Substitutions in an antibody Fv modelled against a bacterial DNA-binding protein

The target is a bacterial DNA-binding protein: MNNLPTQYLTKKQAIEKYPFLSENMLKNLLFKNIGFFRDKVVKKIGRRIILDEVALLLFLSESNKKERMNGTS

The starting Fv, numbered sequentially along each chain, is: VH: QVQLQQSGADLVRPGASVKLSCTASGFTITYQFMHWVKQRPEQGLEWIGRIVALDGDTKYAPKFQDKATLTADTSSNTAYLQLSSLTSEDTAVYYCGRGLSISSWGQGTTLTVSS VL: DIVMTQSQKLMSTSVGDRVSITCKASQIVRSVLAWYQQKPGQSPKPLIYLATIRHTGVPDRFTGSGSGTDFTLTINNVQSDDLADYFCLQLYSRPSTFGAGTKLELK

The two are predicted to dock like this:
């Protein structure tokens, strides 16, 4: 990742850092594992959910090299 | 192949309302940011707002807060832009777009408001 | 609102040249910035997202750089097909805001 920072964020930190995020959106992505969100973005499960910041932005931008769950028609 | 297909051009009278549609194929809109953008000749591009179809969460640019209403129907995979109390200033091309970075754009809908 | 300033409204160039189009944000946008190409009568074409990442199918002669408030789209080896309007968009803070655009034309 050339100019993108590599950082790990809690859900609270991600919402504080990125105004376009909401707690409800993150909760649904995590709980329902939308587009394999947990596999692509989550570094840690259990007592704390830790998010890879770059992977989160890539996931939301729909241009990650990893496959994403698209809606099936 | 991701596509956003917008409704056809429309000619409406001042004071009316119009509802523009944007139907997605190749993805479901449920967990996407769905954006709407206005473009007028010589005036550039203006962000109207966005909706997350999952829960209907909408955000609008202040300029459009009393003009535009964004809705979505997950069962038809369609986002909508309703514009009310139309004036000549609403004559424009309207685009829908998807994702945090607006990686896909619809083809645009030309709206003409004329007496 | 975050103002996105493209200081050059019009740039004249020649085929084979290197062109840099700048976009300056009035506040930090944390690299949540995209670049688009638009030709008359067409919808915008995505070029770059997250400031530096090339969209699928975009030639590698297009590169994005910068972070924070200062961003650049560089076109190497300009082709006649590259003659278009170019604009940036920040998607970090609401309302999302566009630059006014830079028109690229041949000398």
């Amino acid at each position: 990742m050339n100019n993108l920072p590599t950082q790990y964020l809690t859900k609270k930190q991600a919402i504080e850092k990125y105004p376009f995020l909401s707690e409800n959106m993150l909760k649904n992505l995590l709980f329902k594992n939308i587009g394999f969100f947990r596999d692509k973005v989550v570094k840690k499960i259990g007592r704390r959910i830790i998010l890879d910041e770059v992977a989160l932005l890539l996931f939301l931008s729909e241009s990650n090299k990893k496959e994403r769950m698209n809606g099936t028609s | 192949q991701v596509q956003l297909q917008q409704s056809g051009a429309d000619l409406v009278r001042p004071g009316a309302s119009v509802k523009l549609s944007c139907t997605a194929s190749g993805f479901t809109i449920t967990y996407q940011f769905m954006h709407w953008v206005k473009q007028r000749p010589e005036q550039g591009l203006e962000w109207i707002g966005r909706i997350v179809a999952l829960d209907g969460d909408t955000k609008y640019a202040p300029k459009f807060q009393d003009k535009a209403t964004l809705t979505a129907d997950t069962s038809s995979n369609t986002a909508y832009l309703q514009l009310s109390s139309l004036t000549s200033e609403d004559t424009a091309v309207y685009y829908c777009g998807r994702g945090l970075s607006i990686s896909s754009w619809g083809q645009g809908t030309t709206l003409t408001v004329s007496s | 609102d975050i103002v996105m300033t493209q200081s050059q409204k019009l740039m004249s160039t020649s085929v084979g040249d290197r062109v840099s189009i700048t976009c300056k944000a009035s506040q930090i946008v944390r690299s949540v910035l995209a670049w688009y190409q638009q030709k008359p009568g067409q919808s915008p074409k995505p070029l770059i997202y997250l400031a530096t990442i090339r969209h699928t199918g975009v030639p590698d002669r297009f590169t994005g750089s910068g972070s924070g408030t200062d961003f650049t789209l560089t076109i190497n080896n300009v082709q006649s097909d590259d003659l278009a309007d170019y604009f940036c968009l920040q998607l970090y803070s609401r309302p999302s805001t566009f630059g006014a655009g830079t028109k690229l034309e041949l000398k």

All structures and effects on binding described here come from computation rather than measurement.

By the model's reckoning, the VH Q32H, VL L91F mutant binds far more weakly than the starting design, which serves as the baseline. Neither residue at VH 32 holds a steady target contact, and VL 91 only grazes target F20 as leucine or phenylalanine. Elsewhere, VH S101 loses its hydrogen bond to target S61 and VL L50 leaves target L4, so the effect may be indirect.

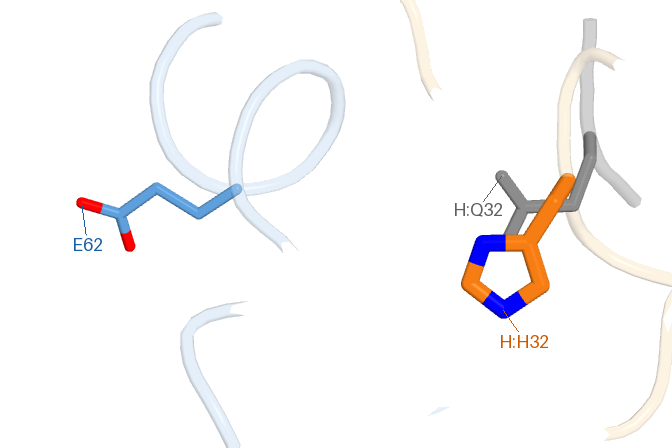
VH Q32H is shown with target E62, with the old side chain gray, the new one orange and the target blue. Throughout, dashed lines are the polar contacts of just the one model drawn; the text goes by what most predictions agree on, which may be fewer bonds.

The VH G99A, VL V32I mutant is predicted to roughly preserve affinity. VH G99 only brushes target L60, whereas alanine rests against target S61 and E62. The larger isoleucine at VL 32 keeps target F20 and adds Y18 and L57, while VL I53 loses target L4. The added packing brings no clear benefit, and neither substitution is kept.

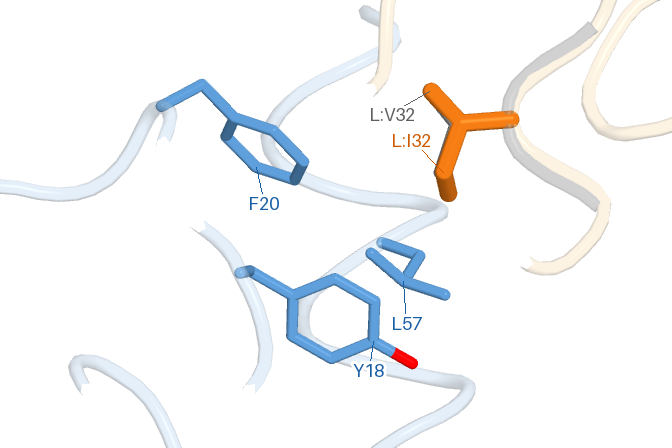
VL V32I is shown with target Y18, F20 and L57.

With VH T28D, VL L91N and VL Y92F, the modelled interface is about as good as the baseline's, which stays in place. VH 28 makes no steady contact, and VL 91 still grazes target F20. Without the hydroxyl, VL 92 loses its hydrogen bond to the target K17 backbone but keeps its ring against Y18 and P19, suggesting that the bond is dispensable. VL I53 again loses target L4.

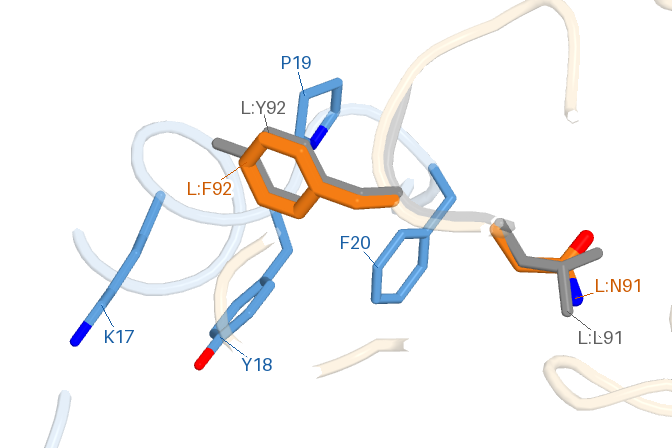
VL Y92F and VL L91N are shown with target K17, Y18, P19 and F20.

When VH F27W, VL L50Y and VL H55L are made together, predicted binding drops sharply. VL L50 lies against a hydrophobic cluster of target L4, L57 and L58, and tyrosine trades L58 for P5. VL 55 loses a marginal contact with target S63, and VH 27 has no steady contact in either form. VH Y31, F33 and R50 gain contacts, but VH S101 loses its bond to target S61 and VL R30 leaves target K17 and Y18. The ring at VL 50 may fit the cluster poorly, although its effect is not isolated.

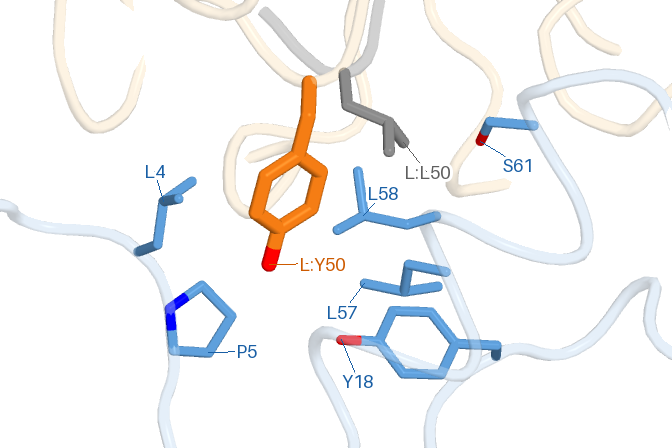
VL L50Y is shown with target L4, P5, Y18, L57, L58 and S61.

For VL T52S, computed binding holds at about the baseline level. Threonine touches target N3, while serine, a methyl group smaller, has no steady partner. That contact therefore appears to contribute little, and the baseline keeps threonine.

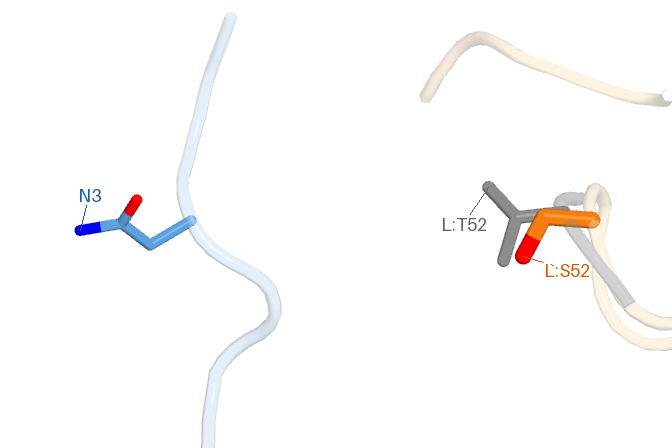
VL T52S is shown with target N3.

The prediction places the VH Y31S, R98L, S101R mutant far below the baseline. Before substitution, VH Y31 lies against target N28 and I34, VH R98 grazes target E62, and VH S101 hydrogen-bonds to target S61. The mutant cannot be placed reliably on the target, so its contacts are unknown. Losing the aromatic ring, removing a positive charge near target E62 and crowding a serine site with arginine could each contribute.

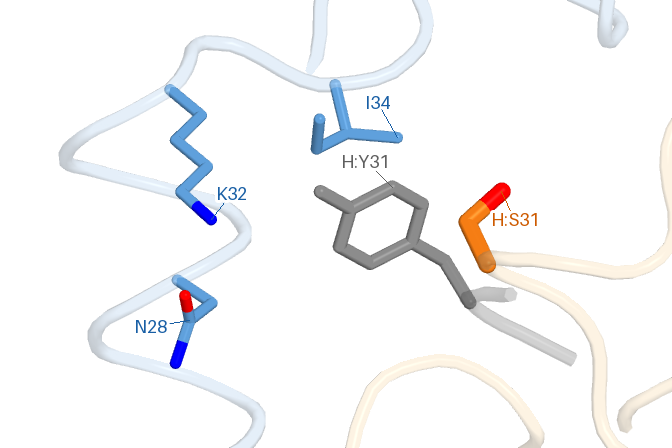
VH Y31S, laid onto the baseline pose, is shown with target N28, K32 and I34.

The model rates the VH F27Y, VL L50G mutant a much weaker binder than the baseline and finds no dependable binding geometry for it. VH F27 has no steady target contact to lose, whereas glycine at VL 50 removes the side chain that meets target L4, L57 and L58. Lost hydrophobic packing is the more plausible cause, though the two substitutions are not separated.

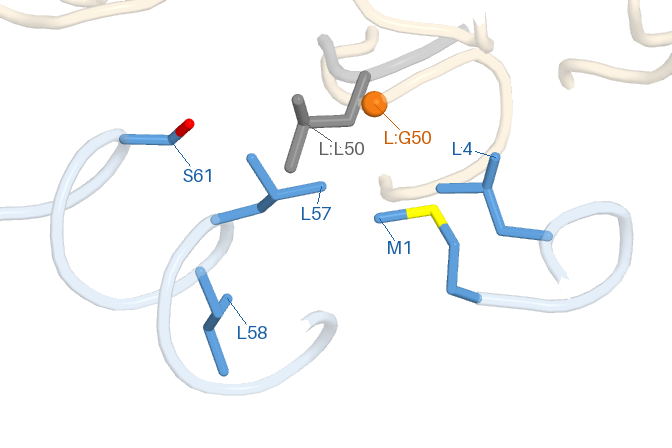
VL L50G is shown with target M1, L4, L57, L58 and S61.

The combination of VH Y31L, L54F and L100F is predicted to lower affinity greatly. In the baseline, VH Y31 and L54 both touch target N28, while VH L100 sits against target F20 and L60 and shares a backbone-to-backbone hydrogen bond with L60. The mutant's placement is too uncertain to show which of these interactions suffers.

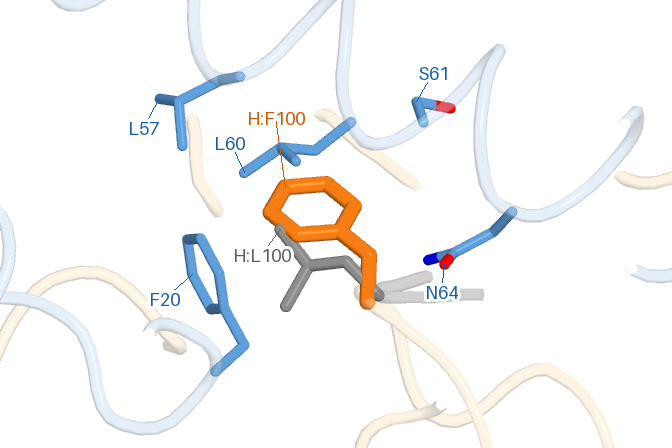
VH L100F is shown with target F20, L57, L60, S61 and N64.

With VH F27Y, F33Y and L54A, the modelled interface is worse than the baseline's. Tyrosine at VH 33 keeps target M25 but exchanges packing against target F20 for a hydrogen bond to its backbone. Alanine at VH 54 no longer reaches target N28, VH V52 loses target M25, and VH 27 remains without a steady contact. The new bond apparently does not compensate for the reduced packing.

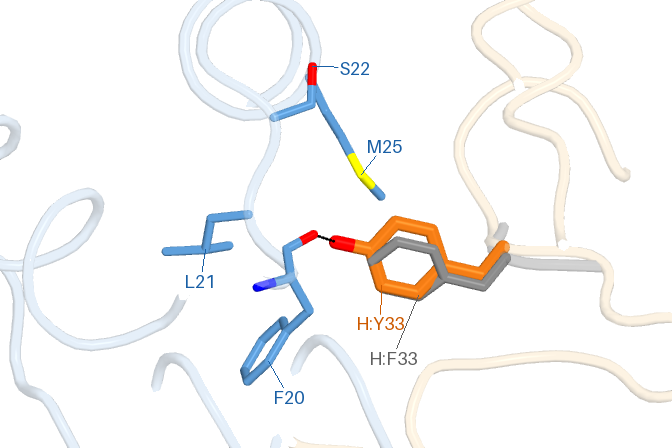
VH F33Y is shown with target F20, L21, S22 and M25.

When VH V52E and VL Y92R are introduced, predicted binding falls steeply, and the model settles on no reliable complex. In the baseline, VH V52 touches target M25, and VL Y92 covers target Y18 and P19 while bonding to the K17 backbone. Both substitutions bring charge to largely nonpolar contacts, and the arginine might also be repelled by target K17.

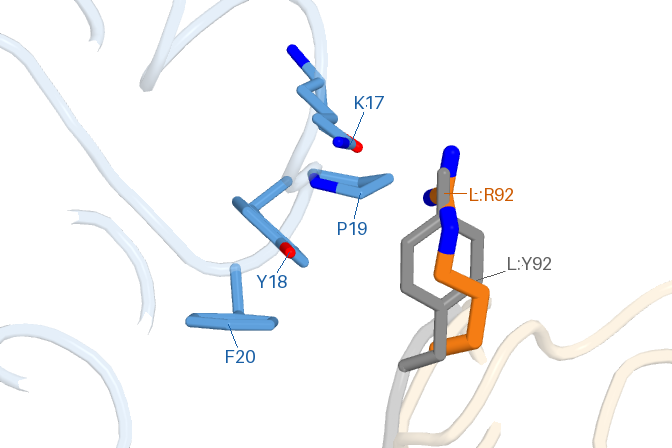
VL Y92R, laid onto the baseline pose, is shown with target K17, Y18, P19 and F20.

For VH L54F alone, computed binding improves. Leucine touches only target N28, whereas phenylalanine spreads across N24, M25 and N28. The broad ring probably covers this face of the target helix more fully, consistent with the contact lost by alanine. VL L50 loses target L4 without cancelling the gain. The earlier triple mutant containing VH L54F thus probably suffers from its other substitutions, or from their combination. VH L54F is carried into a new baseline.

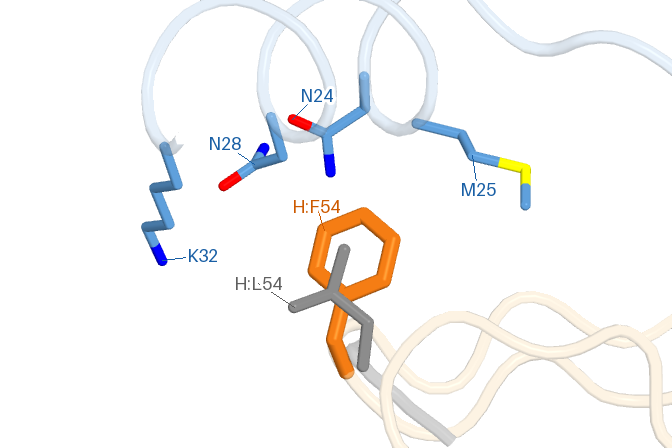
VH L54F is shown with target N24, M25, N28 and K32.

The calculation puts the VH S103Y, VL Y49W mutant far below this baseline. Beforehand, VH S103 brushes target S61, and the framework residue VL Y49 lies against target S61 and E62, hydrogen-bonding to the latter. No trustworthy arrangement emerges for the mutant. Two larger side chains may crowd the end of this target helix, and tryptophan also lacks the tyrosine hydroxyl.

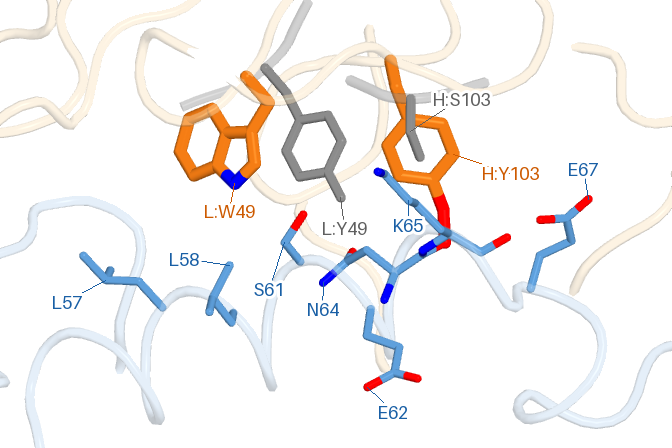
VH S103Y and VL Y49W are shown with target L57, L58, S61, E62, N64, K65 and E67.

By the model's estimate, VL L50W binds far more weakly than the baseline. Leucine rests against target L57 and L58, while the tryptophan mutant cannot be positioned with confidence. Here the effect belongs to VL 50 alone. Together with the tyrosine and glycine mutants, it suggests that the site suits a medium-sized aliphatic side chain.

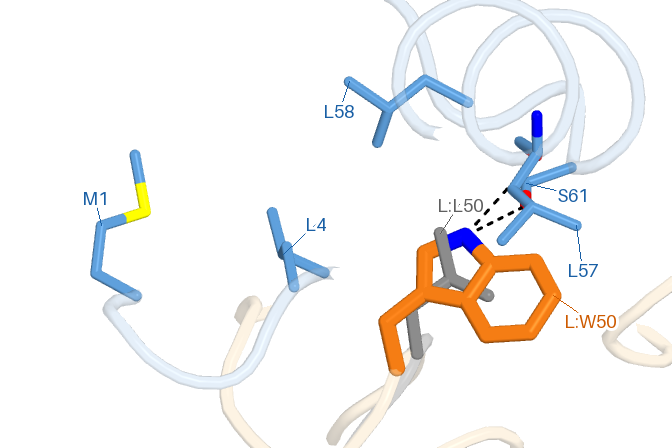
VL L50W is shown with target M1, L4, L57, L58 and S61.

The VH L100Q, VL Y49E mutant is predicted to lower affinity severely, and its contacts cannot be assigned. Glutamine puts a polar amide where VH L100 meets the hydrophobic target residues F20 and L60. Glutamate removes the VL Y49 ring from target S61 and E62 and could be repelled by E62. Either change might account for the loss.

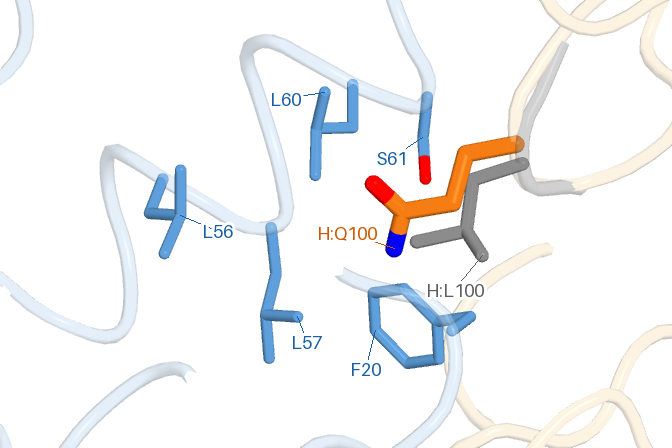
VH L100Q, laid onto the baseline pose, is shown with target F20, L56, L57, L60 and S61.

With VH S103T and VL R94M, the modelled interface is better than the baseline's. Where serine only brushes target S61, threonine hydrogen-bonds to its backbone. Methionine gives up the arginine's bond to the target P19 backbone and only skims P19 and F20, while VL I53 gains target L58. The new bond may help, as may removing a positive charge, but neither substitution is tested alone. Both enter the baseline.

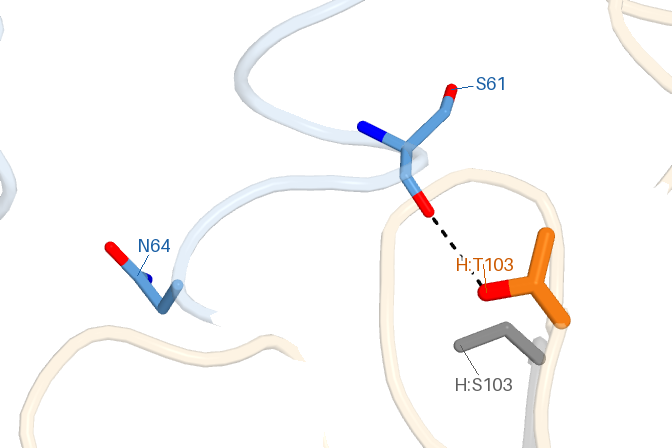
VH S103T is shown with target S61 and N64.

When VH G99N, VL R30Y and VL M94Y are made together, predicted binding goes up. In place of glycine's faint contact with target L60, VH N99 lies against target S61 and E62, hydrogen-bonding to the S61 backbone and to E62. VL Y30 keeps target K17 and loses Y18, but no longer holds a like charge beside the lysine. VL Y94 settles against target F20, which methionine only skims.

The pose also shifts. Target E62 gains a salt bridge with VH R98 and a hydrogen bond with VH Q32 while leaving VL Y49, and VH T103 loses its bond to target S61. The polar network, the relief of repulsion and the aromatic packing may all contribute. All three substitutions are carried forward.

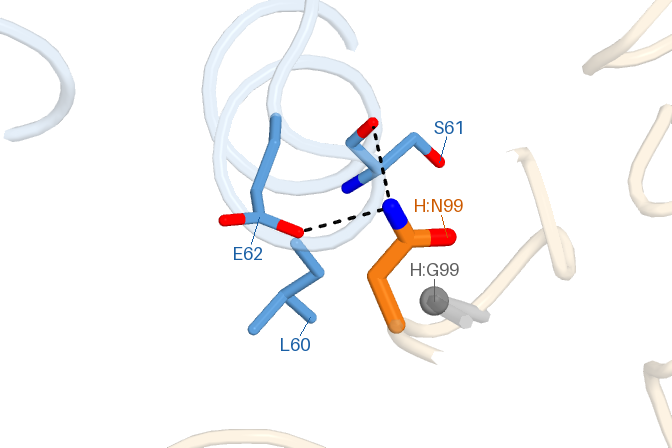
VH G99N is shown with target L60, S61 and E62.

For VL L91Y, computed binding worsens. Tyrosine grazes target F20, as leucine does, and adds only a marginal contact with target S61. The pose shifts, however, and although VH N99 gains a bond to the target E62 backbone, VH Q32 loses its contacts with E62 and VH R98 its salt bridge. An aromatic ring at VL 91 may disturb how the Fv sits, which would also fit the poor phenylalanine mutant and the neutral asparagine mutant.

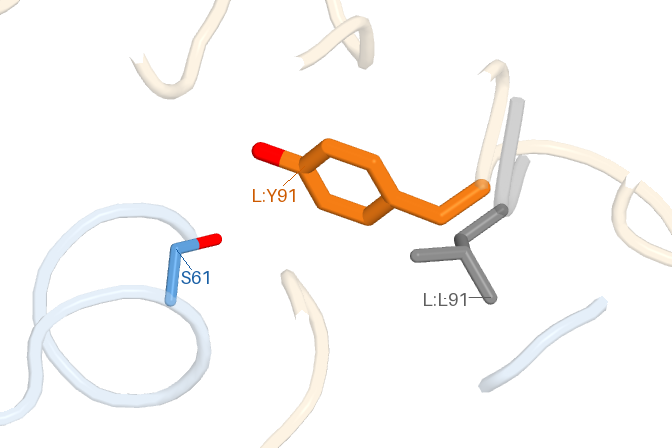
VL L91Y is shown with target S61.

The best design carries VH L54F, G99N and S103T with VL R30Y and R94Y. It is predicted to bind far better than the starting design, through a confidently modelled interface.

Its sequence is: VH: QVQLQQSGADLVRPGASVKLSCTASGFTITYQFMHWVKQRPEQGLEWIGRIVAFDGDTKYAPKFQDKATLTADTSSNTAYLQLSSLTSEDTAVYYCGRNLSITSWGQGTTLTVSS VL: DIVMTQSQKLMSTSVGDRVSITCKASQIVYSVLAWYQQKPGQSPKPLIYLATIRHTGVPDRFTGSGSGTDFTLTINNVQSDDLADYFCLQLYSYPSTFGAGTKLELK

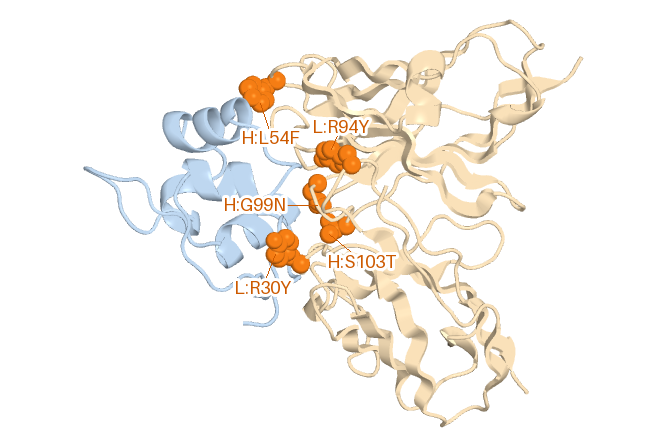
The final complex is shown with the target pale blue, the binder pale orange and the side chains that differ from the start as orange spheres.

The predictions favor a binder that covers the target's hydrophobic surface with closely fitting side chains: leucine at VH 100 against target F20 and L60, leucine at VL 50 against target L57 and L58, and valine or isoleucine at VL 32 against target F20. Aromatic rings extend this cover, with VH Y31, F33 and F54 along target F20 to I34, and VL Y30, Y92 and Y94 along target K17 to F20. Of these, only VH F54 has a benefit isolated by a single substitution. Around target S61 and E62, the predictions favor polar partners, namely hydrogen bonds from VH Q32, N99 and S101 and a positive charge at VH 98, with VL Y49 alongside.

They disfavor tryptophan at VL 50 and tyrosine at VL 91. Less directly, because the evidence comes from combined substitutions, they argue against stripping side chains from VL 50 or VH 54, placing polar or charged groups on the nonpolar contacts at VH 52, VH 100 and VL 92, and crowding target S61 with bulky residues.